Side-chain replacements in a minibinder against a MalT-like TPR domain

The starting design was a 76-residue minibinder that rested its first and third helices on a largely helical surface of its target, a MalT-like TPR region domain-containing protein from Pseudomonadota. All structures and outcomes described here were predicted by models, and none was tested by experiment.

Target sequence: MQVVQHLRANAWTQAHDLVQREASAMANWLHGIVHIQEGDLEDAQYWYEQAGQHFRSRGTLAEELVRFEQALLPQADQAGRLA

Starting design: SPMSYEELRDAIKEQLRAVKSAEDPREPIEEALELAPVFLPQIVELARSGEDPQKVSVLRTKLYDLVQVIEMRLAS

Modelled complex:
């Protein structure tokens, strides 16, 4: 997804432009990661909470991006393979 | 009178904080809705006056977040 590409390129304002206006838990989580890169941890915590993610136990930015990318895998496909 | 980058950033963040944290967000939302149209021309004026484009982008981001947070509180 282009948002993750922008975050890995340290282009958080461009990443923000793409995640805004979506109201899913996944979009909210990515929105929180964007604000971590910005350095606005107050906003980052808010968006983590809206995503149901634990802000205090988060890893580094790189670790959160890995966690986010793992969560993007199709849940139905993943669940079908494991079941 | 035009606001500085720091003043405008802090003013928008104050509204974000109020809408995010209130148990009953109705009054914070009403205030934010009154102020958001005041914030936008201030951002444009900073851009026209030659302010750092990255700072202008930060302000745009904060204003869009304010609108999004308002929409989220209204939908709940």
């Amino acid at each position: 997804m282009q948002v993750v590409q922008h975050l890995r390129a340290n282009a958080w304002t461009q990443a923000h432009d793409l995640v805004q206006r979506e109201a899913s838990a996944m979009a909210n989580w990515l929105h929180g990661i964007v604000h971590i890169q910005e350095g606005d941890l107050e906003d980052a915590q808010y968006w983590y909470e809206q995503a149901g993610q634990h802000f205090r136990s988060r890893g580094t930015l790189a670790e959160e991006l890995v966690r986010f990318e793992q969560a993007l895998l199709p849940q139905a496909d993943q669940a079908g393979r494991l079941a | 009178s035009p606001m500085s980058y720091e003043e405008l950033r802090d003013a928008i963040k104050e509204q974000l904080r109020a809408v995010k944290s209130a148990e009953d967000p109705r009054e914070p939302i009403e205030e934010a809705l009154e102020l958001a149209p005041v914030f936008l021309p201030q951002i444009v004026e900073l851009a026209r006056s030659g302010e750092d484009p990255q700072k202008v982008s930060v302000l745009r981001t904060k204003l869009y977040d304010l609108v999004q947070v308002i929409e989220m509180r209204l939908a709940s």

From helix 1, the binder's Lys13, Arg17 and Lys20 formed salt bridges with the target's Asp40, Glu42 and Asp43, respectively. Helix 3 ran from the target's Trp12 and Thr13 to its Tyr46 and Trp47, passing acidic residues and histidines on the way. This design was the first reference, and any design that outperformed the reference took its place.

Replacing aspartate 65 with asparagine put the binder behind in the prediction. Asp65, on helix 3, had hydrogen-bonded to the target's His16, His31 and His35 while lying near the like-charged Asp43. The variant could not be placed reliably, but the result suggested that a carboxylate among the histidines was worth more than relief from that repulsion.

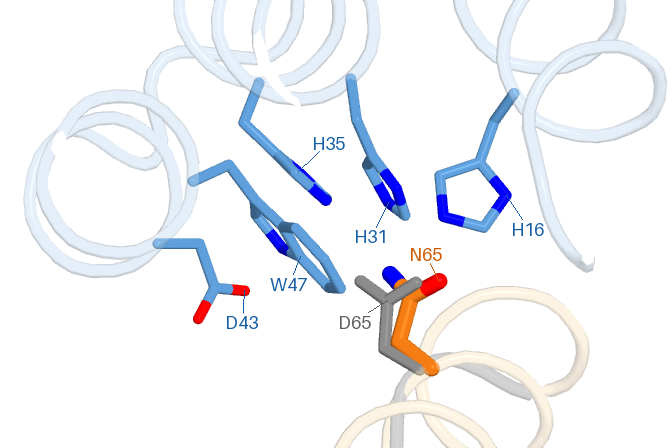
Aspartate 65 to asparagine, overlaid on the reference pose near target His16, His31 and His35, with the old side chain gray, the new one orange and target residues blue. Dashes in these pictures mark polar contacts in a single prediction; only those that persist from model to model count as bonds in the text.

The predicted effect of changing glutamine 68 to glutamate was negative. Gln68, a turn further along helix 3, had rested against the target's Trp47, whereas the new design's position was uncertain. Because the two side chains are similar in shape, the added charge was the likely cause.

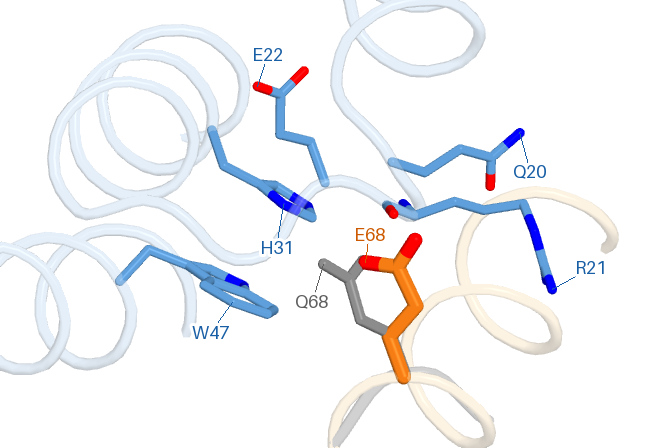
Glutamine 68 to glutamate, overlaid on the reference pose near target Gln20, Glu22 and Trp47.

Changing glutamine 68 to isoleucine gave a design inferior by the score, with no dependable binding geometry. A hydrophobic residue might seem suited to the target's Trp47, but the site appeared to prefer glutamine's unbranched reach and polar tip.

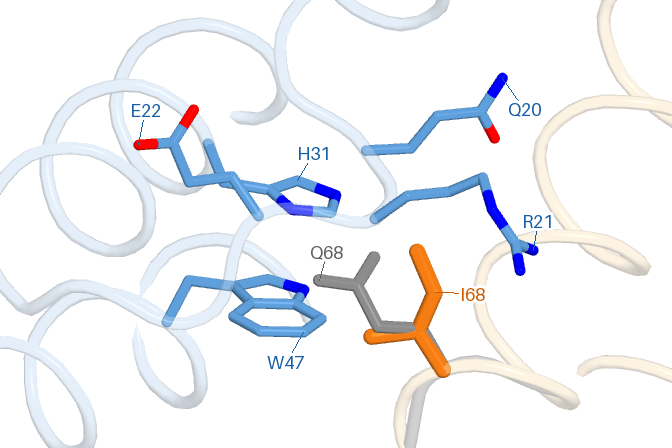
Glutamine 68 to isoleucine, overlaid on the reference pose near target Gln20, His31 and Trp47.

The replacement of serine 57 with alanine was predicted to stabilize the complex, and this design became the reference. Both residues lay against the target's Thr13, so the contacts did not explain the gain. Alanine's greater helix propensity may have steadied helix 3.

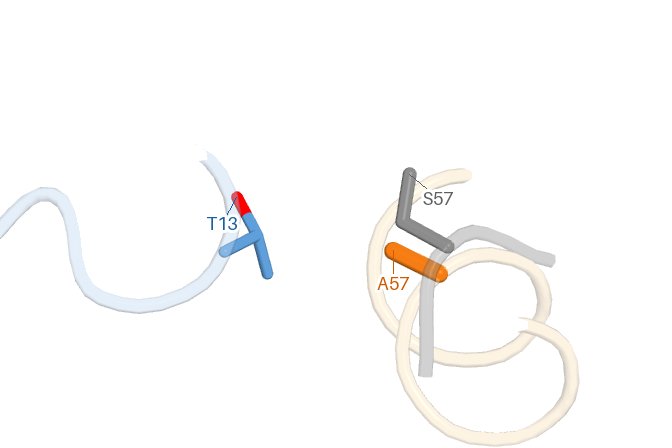
Serine 57 to alanine, beside target Thr13.

With arginine 17 changed to glutamine, the design was expected to be a far weaker binder. Arg17 had both leaned on the target's Glu42 and paired with its charge. Glutamine, shorter and neutral, cannot form that salt bridge, which may be why no convincing complex emerged.

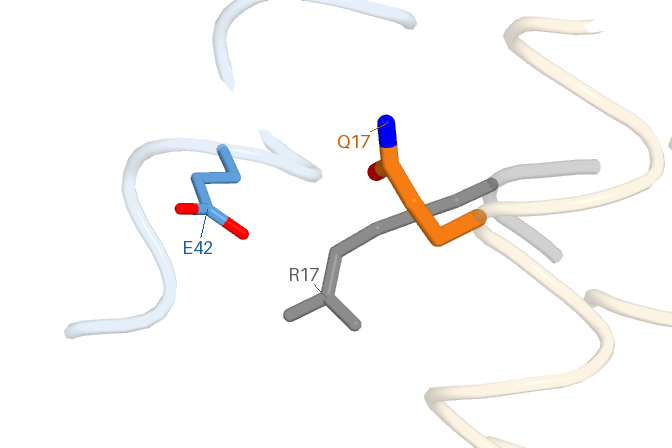
Arginine 17 to glutamine, beside target Glu42.

Changing lysine 62 to tyrosine was predicted to destabilize the complex severely. From helix 3, Lys62 had formed salt bridges with the target's Glu38, Asp40 and Asp43. The variant's placement was unresolved, and a bulky neutral ring presumably left this acidic cluster without a central countercharge.

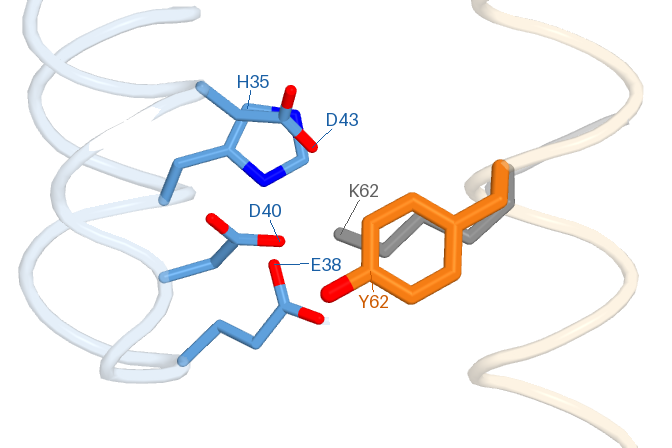
Lysine 62 to tyrosine, overlaid on the reference pose near target Glu38, Asp40 and Asp43.

The design carrying leucine 16 to tyrosine came out far behind in the prediction. Leu16, on helix 1, had only grazed the target's Asp43, too little contact to account for the loss or for the variant's uncertain position. The larger ring may have crowded the interface or disturbed the binder's own packing.

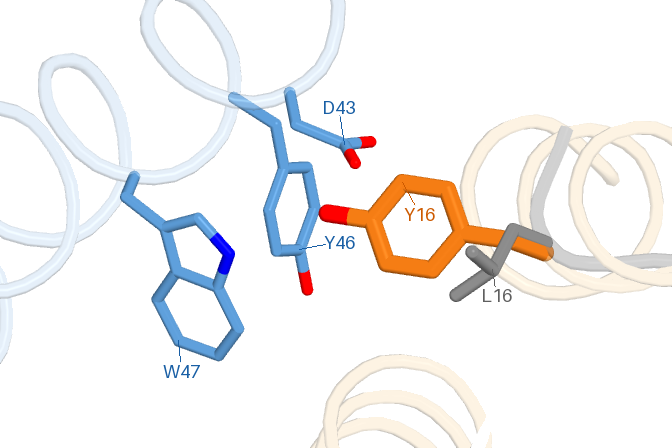
Leucine 16 to tyrosine, overlaid on the reference pose near target Asp43, Tyr46 and Trp47.

Changing lysine 20 to serine had a positive predicted effect, and Ser20 joined Ala57 in the reference. Serine gave up the salt bridge to the target's Asp43 but stayed against Tyr46. Meanwhile, the binder's Lys13 gained salt bridges to the target's Glu42 and Asp43, which may have compensated for the lost pairing.

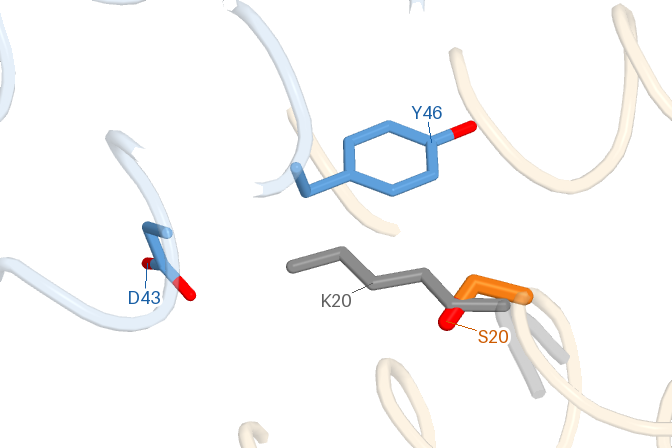
Lysine 20 to serine, beside target Asp43 and Tyr46.

Replacing tyrosine 64 with serine made the design far superior by the score, and this replacement was also carried forward. On helix 3, Tyr64 had simply lain against the target's Gln20. Ser64 hydrogen-bonded to that residue, including through the backbone. A small polar side chain probably allowed a closer fit, and in the new reference the binder's Asp65 and Gln68 also hydrogen-bonded to Gln20.

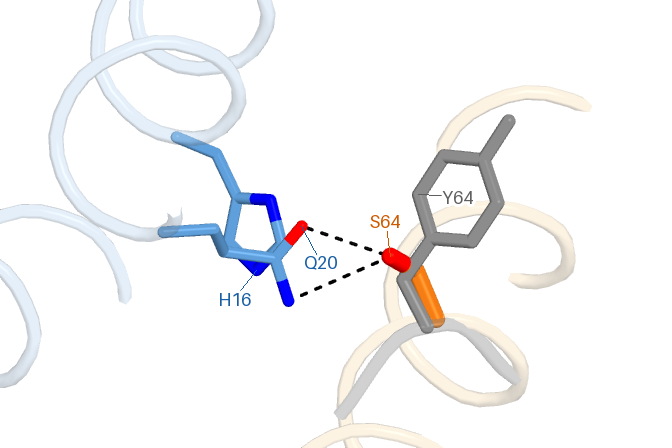
Tyrosine 64 to serine, beside target His16 and Gln20.

For aspartate 65 to glutamine, the predicted effect was strongly negative. Asp65 had bonded to the target's His16, Gln20, His31 and His35, and without it the binder found no clear seat. As with asparagine, a neutral amide seemed a poor substitute for the carboxylate, and the extra length may have been a further burden.

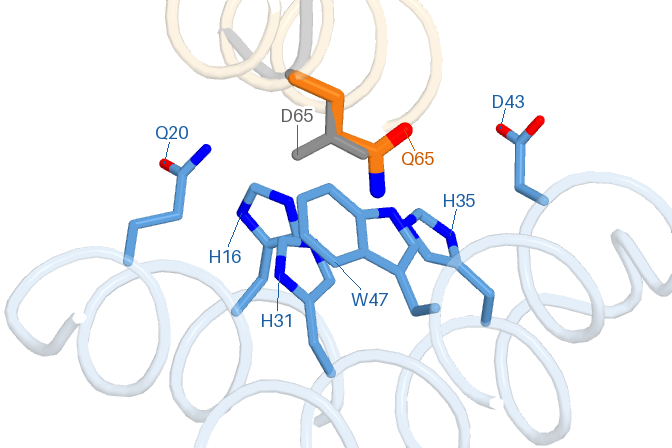
Aspartate 65 to glutamine, overlaid on the reference pose near target His16, Gln20, His31 and His35.

A much weaker binder was expected from changing aspartate 65 to proline. The modelled arrangement was unreliable, but proline offers no side-chain hydrogen bonds to the target's histidines or Gln20. Lacking a backbone amide hydrogen, it probably distorted helix 3 as well.

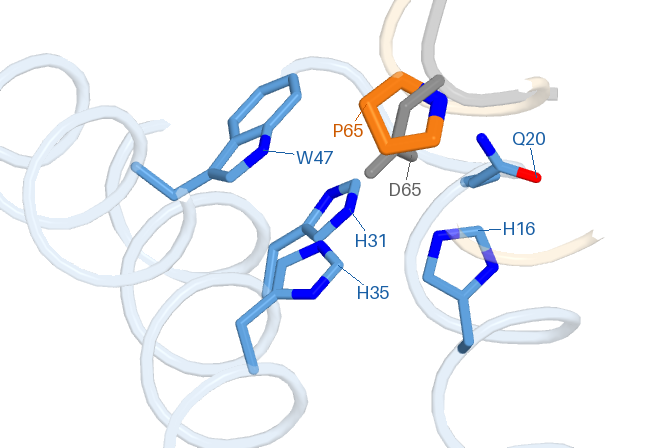
Aspartate 65 to proline, overlaid on the reference pose near target His16, Gln20, His31 and His35.

Shortening glutamine 68 to asparagine left the design far behind in the prediction. Gln68 had hydrogen-bonded to the target's Gln20 while resting on Trp47, whereas Asn68 made only glancing contact with these residues and His31. Since the amide was retained, the loss pointed to insufficient reach.

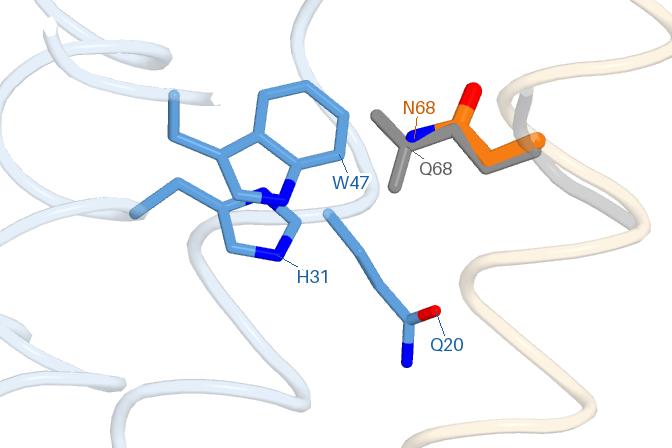
Glutamine 68 to asparagine, beside target Gln20, His31 and Trp47.

The design with valine 58 changed to isoleucine came out about level in the prediction, so the reference kept valine. Either residue nestled against the target's Trp12 and Glu38 from helix 3. The site apparently had room for an extra carbon but gained nothing from it.

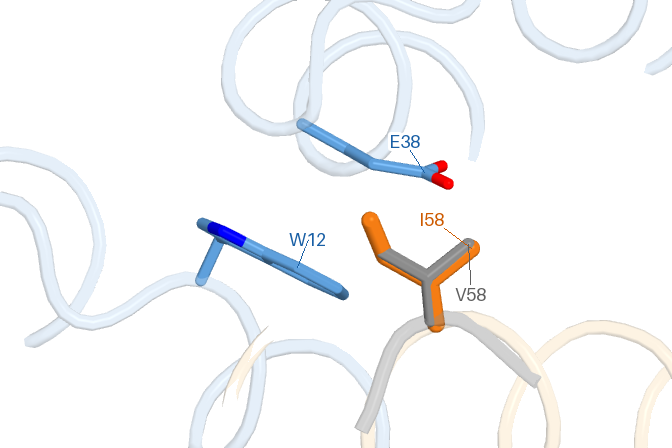
Valine 58 to isoleucine, beside target Trp12 and Glu38.

Changing serine 20 to arginine had an essentially neutral predicted effect, and serine was retained. Arginine kept the contact with the target's Tyr46 and restored the salt bridge to Asp43 that lysine had made. Neither basic residue outperformed serine, suggesting that this bridge added little.

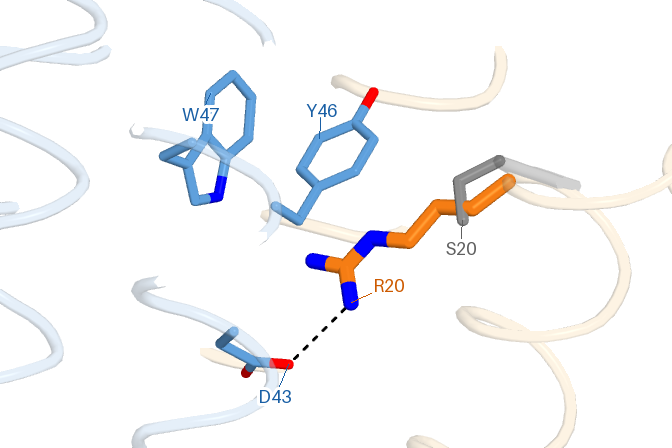
Serine 20 to arginine, beside target Asp43, Tyr46 and Trp47.

With lysine 62 changed to asparagine, the design was greatly inferior by the score. Its orientation on the target was poorly defined, plausibly because a short neutral side chain could not replace lysine's salt bridges to the target's Glu38, Asp40 and Asp43.

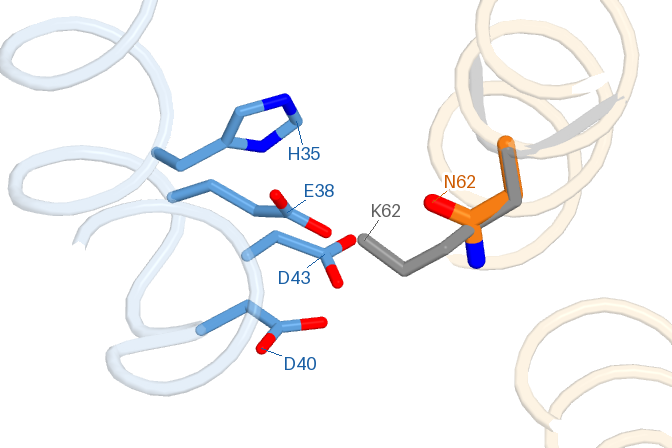
Lysine 62 to asparagine, overlaid on the reference pose near target Glu38, Asp40 and Asp43.

The replacement of lysine 62 with glutamate was predicted to destabilize the complex greatly, and it yielded no trustworthy arrangement. A carboxylate would probably be repelled by the acidic residues that lysine had bridged. The tyrosine, asparagine and glutamate designs all lacked the positive charge, the simplest explanation for their shared outcome.

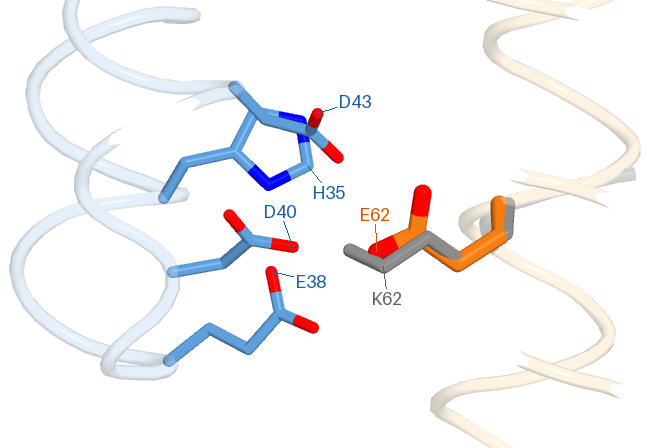
Lysine 62 to glutamate, overlaid on the reference pose near target Glu38, Asp40 and Asp43.

The best design overall combined serine 57 to alanine, lysine 20 to serine and tyrosine 64 to serine. It came out far ahead of the starting design in the prediction, and its interface was modelled with confidence.

Final design: SPMSYEELRDAIKEQLRAVSSAEDPREPIEEALELAPVFLPQIVELARSGEDPQKVAVLRTKLSDLVQVIEMRLAS

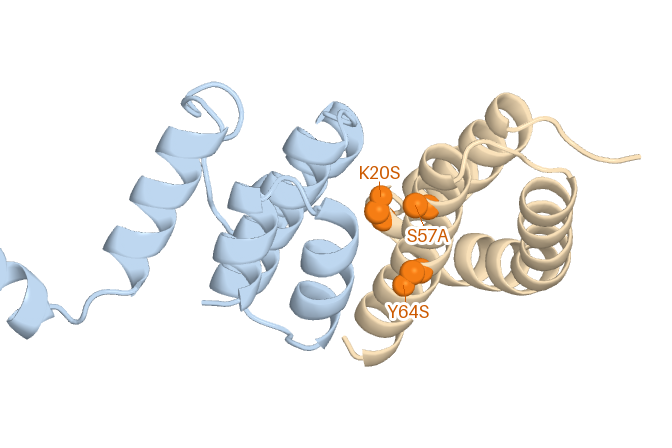
The final complex, with the target pale blue, the binder pale orange and the side chains that differ from the start as orange spheres.

Taken together, the predictions favored a binder that met the target's acidic patch with long, positive side chains at Lys62 and Arg17, its histidines with a carboxylate at Asp65, and its Gln20 and Trp47 with a full-length neutral amide at Gln68. The binder's Lys13 added salt bridges, and Thr61, Val69 and Met72 covered the target's aromatic residues, although these positions were never varied. Small residues were preferred at binder positions 57 and 64, above all a hydrogen-bonding serine at 64. Position 58 accepted valine or isoleucine, and position 20 did about equally well with serine or arginine. The predictions disfavored removing the charge at 17, 62 or 65, shortening, branching or charging the side chain at 68, and placing a bulky tyrosine at 16 or 64.